Side-chain replacements in a minibinder against MraZ

The target was the transcriptional regulator MraZ from Alphaproteobacteria.

Target sequence: MALFLSTYVNKIDKKGRVSVPARFRAVLAGKGFDSVVLLPTINGDAIDACGMDVMERLLEKIGGFDPLSEDRESFADALMSDAIELPIDGDGRIMIPLDMLKNAGIDGQCAFVGRGDSFQIWQPEAFEVRKKQARARAAGKRAASSQNGGGDND

Starting minibinder sequence: SLAEELEAAQRRLAELHREADRLDQEYTEVANEEDEAEYEAEEEGIPEDNIPGSRRRQRRGRRIRRKLAPVLRAAKAVELRIELLEWEAKNQ

Here is the predicted structure of the unmutated complex.
Amino acid sequence: MALFLSTYVNKIDKKGRVSVPARFRAVLAGKGFDSVVLLPTINGDAIDACGMDVMERLLEKIGGFDPLSEDRESFADALMSDAIELPIDGDGRIMIPLDMLKNAGIDGQCAFVGRGDSFQIWQPEAFEVRKKQARARAAGKRAASSQNGGGDND
Amino acid sequence: SLAEELEAAQRRLAELHREADRLDQEYTEVANEEDEAEYEAEEEGIPEDNIPGSRRRQRRGRRIRRKLAPVLRAAKAVELRIELLEWEAKNQ
């Protein structure tokens, strides 16, 4: 099973062009994709990225919500209106819309952060802050449980 | 033993991933140089098919891709071997 792992920092130009890490392209290609689906995170602090297979699974979960729920309708509307599919060109690059980058606070460089089935695109310093906070929370949980949890340093 | 084979495969995978990352970094540097050259040419009004150094950078990029592809294929093969070894260890 091929997964998106590790973190890469790549330069992004003024037009929004950036190289996708070769190992991430290999995961996508192994699934049969020559594109990546981008979706701003709910908090607006990053961009979620995945193959179409993950997007389809997310849509299936929406189908499991109560059909009368406003939450289902609102989530589906946001997902379908905000998600974009970007082709990966012959040089391994994608063109991220400038407004999407601006809303995520990304300029000049971005971090490609593996998440297993998907990855995220971050402003590098913002990701370092989040990573530090996540480590502090994991350390607190391990101390509170006083048990066999393996520490997660990343 | 099975444990020794699994550890050796994991070490091999790490080596292949490091090599792939090294080659990808070289490729990314070539891509960044081409981006800068395109930007400068656009500012100077130079036609897209006459960007200085572009053919040389394309040749470098092709060389790197030729080296990278077999490394990624080897890494995929080792990943599959690790999956098999883990299954065997679980089913002993």

Every structure and outcome described here came from computation, and no binding was measured.

1. The first mutant was D24N, in helix 1 of the binder. D24 had formed a salt bridge with target R25 and lain against target A22, hydrogen-bonding to its backbone. The mutant ranked far lower than the starting design, which remained the running best. The model could not place it on the target with confidence. Asparagine is close to aspartate in shape but is neutral, so the negative charge beside R25 was probably important.

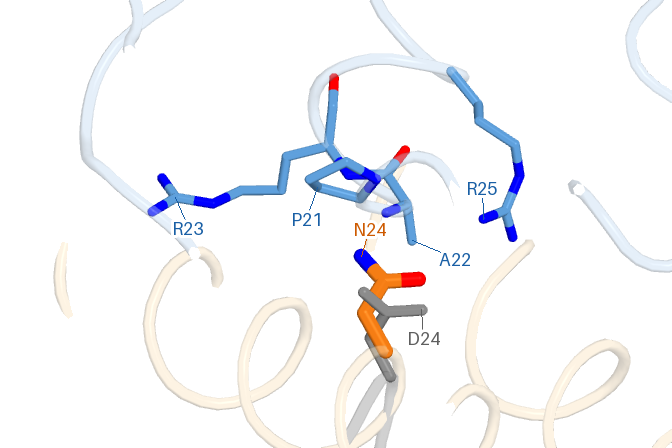
D24N laid onto the earlier design's pose near target P21, A22, R23 and R25, with the old side chain in gray, the new one in orange and the target's residues in blue. Dashes in these pictures mark polar contacts in a single prediction; the text counts only contacts that most of the models share.

2. E83M replaced a glutamate in helix 2 that hydrogen-bonded to the backbone of target M1. This was predicted to be very harmful and was not kept. No reliable bound arrangement emerged. Methionine is a poor substitute for a carboxylate as a hydrogen-bond acceptor, although that alone hardly explained so large an effect.

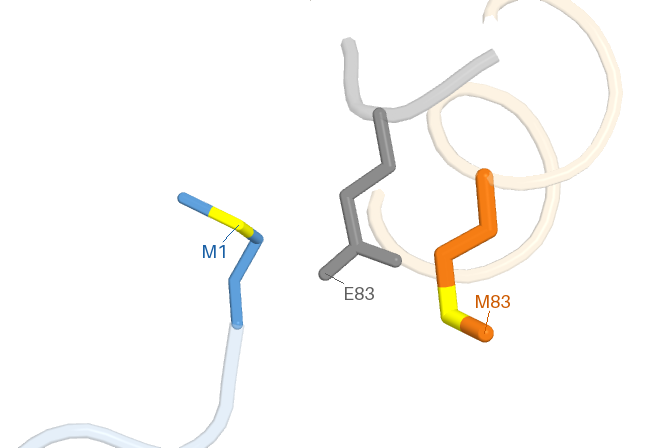
E83M beside target M1.

3. In E38S, serine took the place of a helix 1 glutamate that formed a salt bridge with target R17. The mutant ranked lower, and E38 was retained. S38 made no lasting contact with the target, presumably because it had neither the reach nor the charge to pair with the arginine.

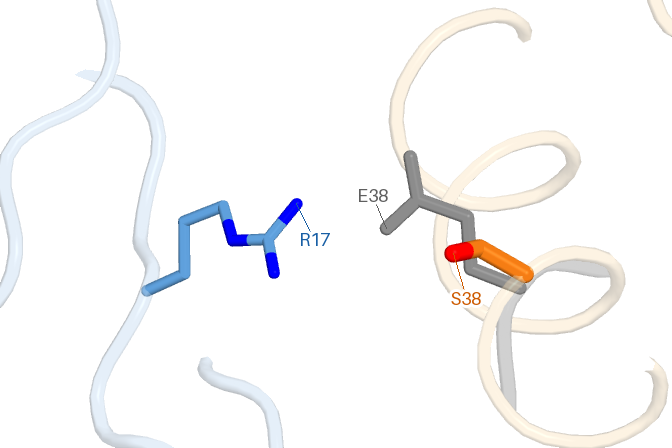
E38S beside target R17.

4. E83F put an aromatic ring where the binder's glutamate had bonded to the backbone of target M1. By the model, this mutant was much less likely to bind, and it was set aside. Its position on the target was uncertain. Like methionine, phenylalanine offered a bulky, nonpolar side chain to what appeared to be a polar site.

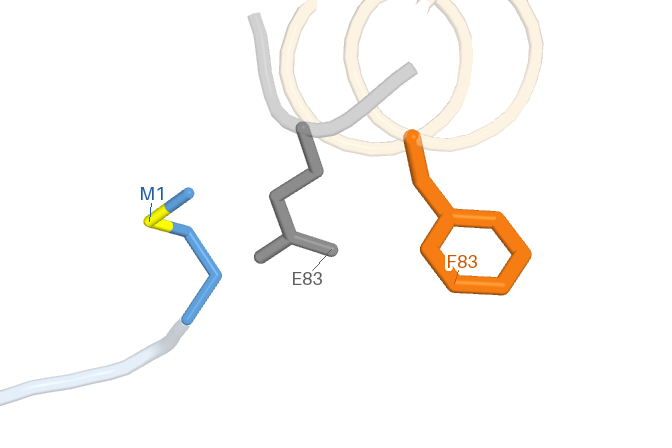
E83F beside target M1.

5. D35N altered a helix 1 residue in mixed surroundings: D35 formed salt bridges with target R17 and R93 but also sat near the like charge of target D13. The replacement was predicted to be harmful, so the running best was unchanged. N35 rested against D13 without the salt bridges, while binder D24 gained a contact with target P21. Relief from the repulsion apparently did not make up for losing the arginines.

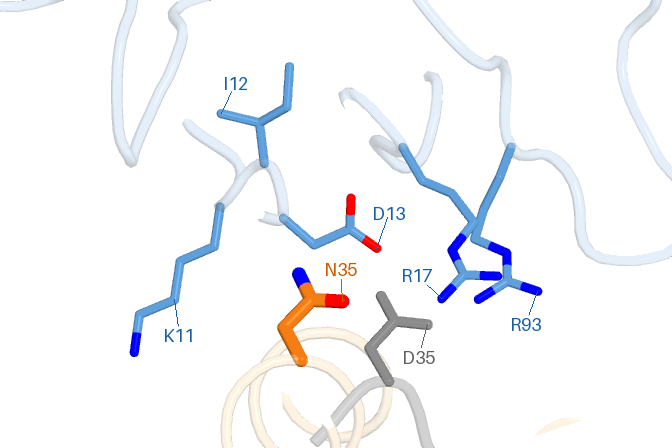
D35N among target K11, I12, D13, R17 and R93.

6. E83A cut back to a methyl group the binder side chain that had reached the backbone of target M1. It ranked lower and was discarded, though the fall was smaller than with methionine or phenylalanine. A83 had no persistent partner on the target. Together, these mutants suggested that losing the glutamate carried a cost and that nonpolar bulk added to it.

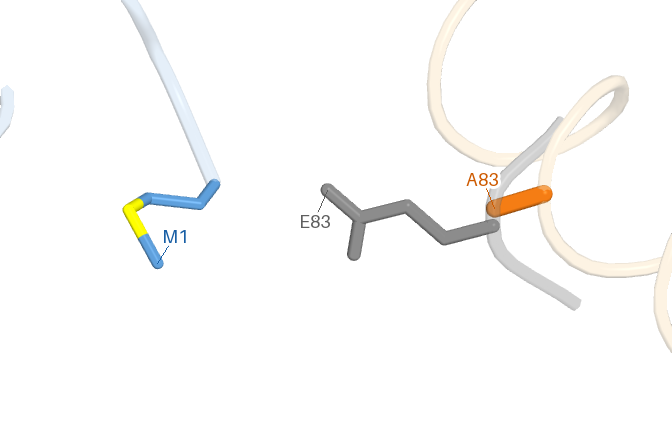
E83A beside target M1.

7. L72F enlarged a helix 2 leucine that only grazed target R23. The model judged the mutant far less likely to bind, and the leucine stayed. No dependable complex was predicted. So marginal a contact did not explain the result, though the rigid ring may have crowded the interface or disturbed the fit between the binder's own helices.

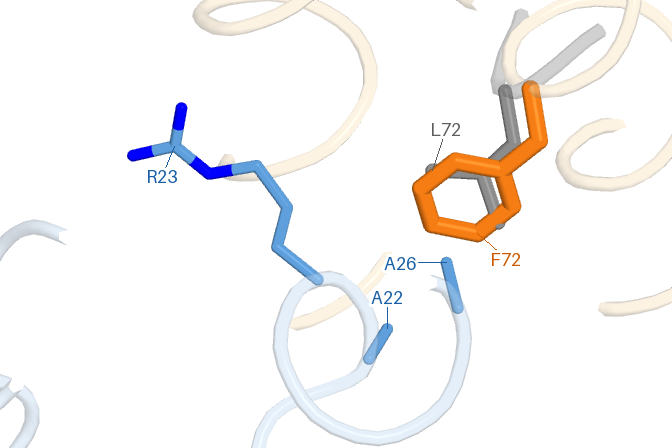
L72F near target A22, R23 and A26.

8. D24T introduced threonine at the binder position that had engaged target R25 and the backbone of A22. The mutant ranked far below the running best and was dropped. As with asparagine, the model found no convincing way to dock it. Both neutral replacements could form hydrogen bonds, which strengthened the inference that the charge was needed here.

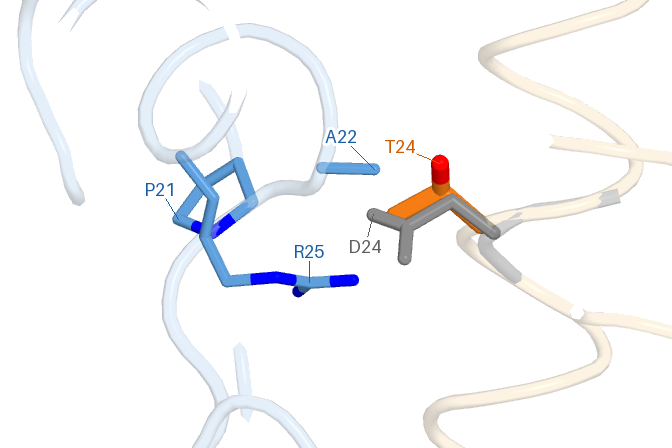
D24T laid onto the earlier design's pose near target P21, A22 and R25.

9. D21P replaced a helix 1 aspartate that lay against target Y8, hydrogen-bonded to it and formed a salt bridge with target R23. A severely harmful effect was predicted, and D21 was retained. The binding mode was left unresolved. Proline removes the carboxylate and also tends to kink a helix, and this mutant could not separate the two effects.

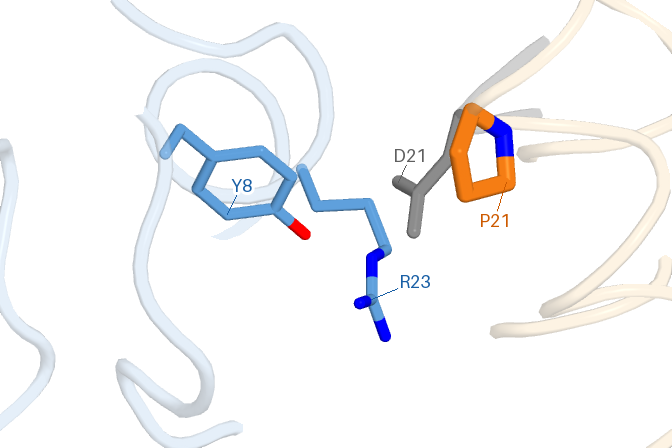
D21P laid onto the earlier design's pose near target Y8 and R23.

10. D35L placed a branched hydrophobic residue where the binder's aspartate had paired with target R17 and R93, close to D13. It ranked far lower, leaving the starting design as the running best. The predicted placement could not be trusted. Leucine necessarily gave up the salt bridges, and its shape may have kept it from making useful contacts in return.

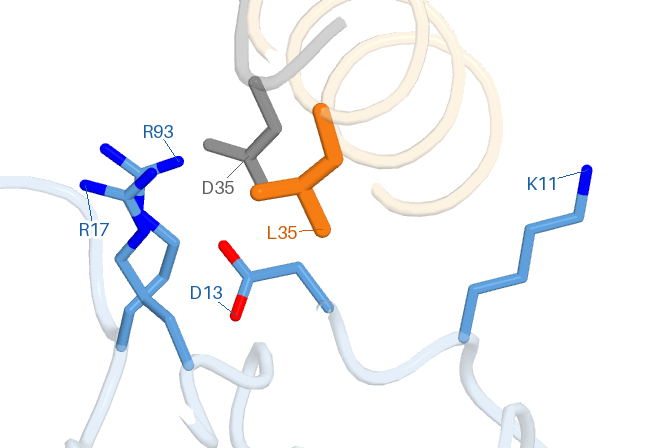
D35L among target K11, D13, R17 and R93.

11. A31N gave a larger, polar side chain to a helix 1 position where alanine had rested against target R93. The mutant was much more likely to bind, by the model, and became the running best. N31 preserved the contact with R93 and added hydrogen bonds to target S19 and to the backbone of target D91. An amide can both donate and accept hydrogen bonds, and it seemed to satisfy polar groups that alanine had left unused.

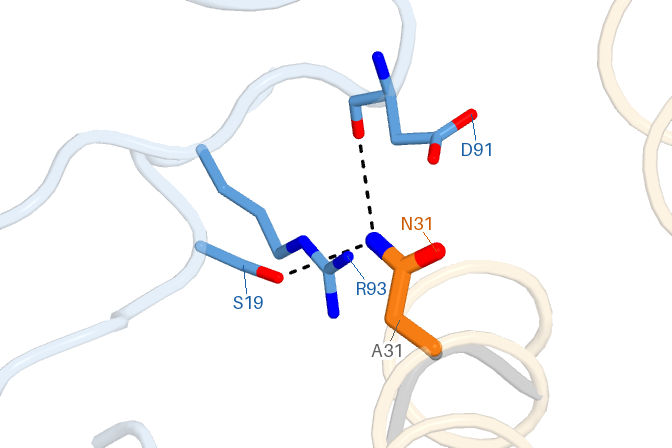
A31N near target S19, D91 and R93.

12. D35M, made on the A31N background, exchanged the aspartate that bridged target R17 and R93 near D13 for a methionine. This was predicted to be helpful, and A31N/D35M was carried forward. M35 lay along both arginines, and its backbone hydrogen-bonded to R17. Elsewhere in the binder, E38 gained a salt bridge with R93, while Y27 lost a hydrogen bond to target D91. A slender, flexible side chain could plausibly fit against the arginines as asparagine and leucine could not, while also removing the repulsion with D13. Those replacements had been made without N31, however, so the comparison was imperfect.

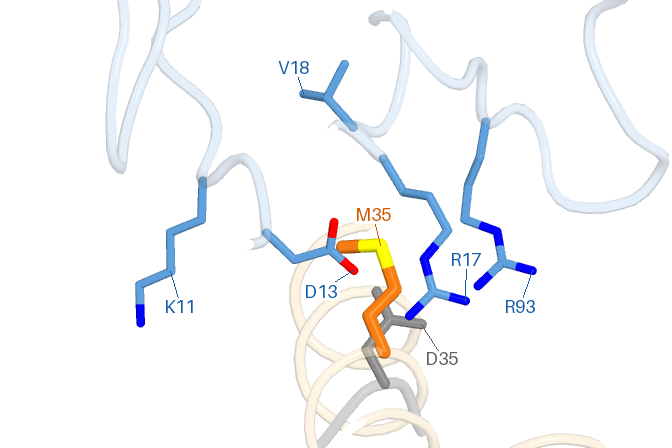
D35M among target K11, D13, R17, V18 and R93.

13. M35Y substituted tyrosine for the binder methionine lying against target R17 and R93. The mutant ranked far lower than the running best, which kept M35. The model settled on no credible complex. Aromatic rings often stack well on arginine, but this site probably could not accommodate a broad, rigid group.

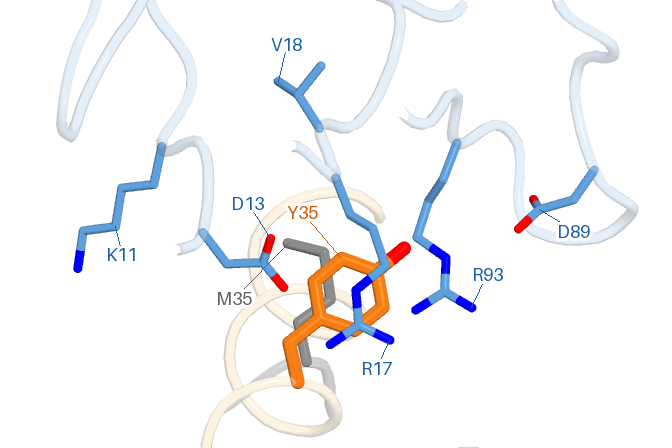
M35Y laid onto the earlier design's pose among target K11, D13, R17, V18, D89 and R93.

14. N32V changed a helix 1 asparagine that touched target K11. The replacement was predicted to be harmless but brought no clear gain, and it was not adopted. V32 touched K11 as well, suggesting that this contact did not depend on the amide.

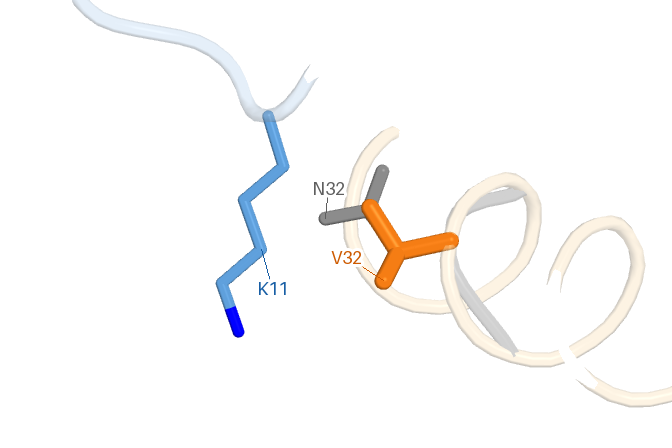
N32V beside target K11.

15. Y39N shortened a helix 1 residue whose ring, in the running best, leaned on target K14. The mutant ranked higher, and the replacement was kept. N39 stayed in contact with K14 and formed hydrogen bonds to target D13 and R17, while binder E43 gained a salt bridge with K14. The compact amide seemed better matched to this patch of mixed charge, and removing the ring may have let E43 approach the lysine.

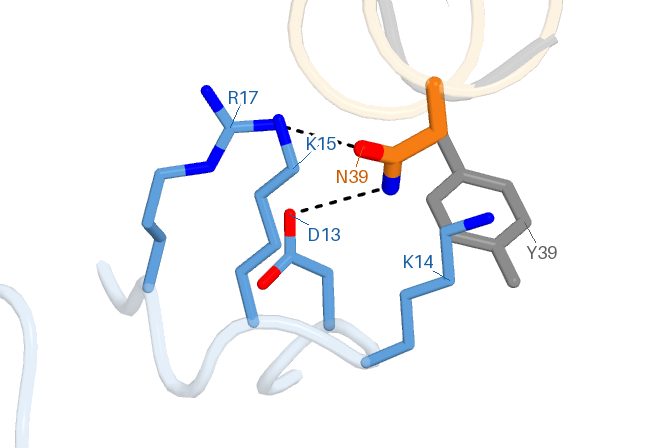
Y39N near target D13, K14, K15 and R17.

The best design overall was A31N/D35M/Y39N, which ranked far higher than the starting design and had a confidently predicted interface.

Final sequence: SLAEELEAAQRRLAELHREADRLDQEYTEVNNEEMEAENEAEEEGIPEDNIPGSRRRQRRGRRIRRKLAPVLRAAKAVELRIELLEWEAKNQ

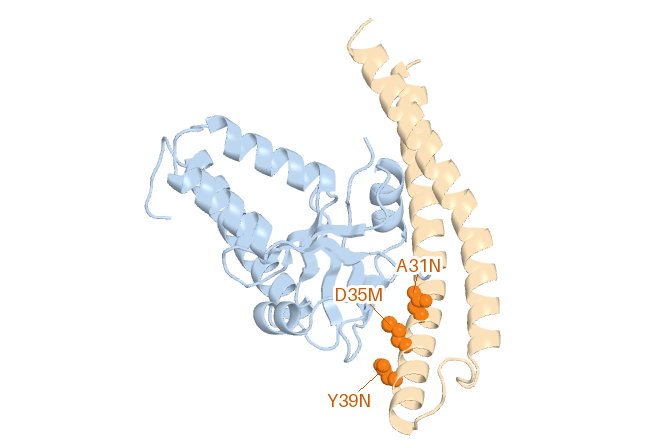
The whole final complex, with the target in pale blue, the binder in pale orange and the side chains that differ from the start as orange spheres.

Against MraZ, the predictions favored a binder whose first helix presented acidic side chains to the target's basic ones. Aspartate was preferred at 24, facing R25, and glutamate at 38, which reached R17 and R93 in the final model. D21, facing Y8 and R23, also appeared worth keeping, although only proline was tried there. On helix 2, glutamate at 83, beside target M1, outranked every alternative tested. Binder H17, Y27, E42, E43 and R65 also contacted the target but were never varied.

Along the rest of the first helix, the predictions favored a close fit. They called for a small amide at 31 to bond with target S19 and the backbone of D91, and another at 39 to bond with D13 and R17. Position 35 did best with a flexible methionine against R17 and R93, at least with N31 present, while 32 accepted either asparagine or valine. They weighed against neutral residues at 24, serine at 38, proline at 21, nonpolar residues at 83, phenylalanine at 72, and asparagine, leucine or tyrosine at 35.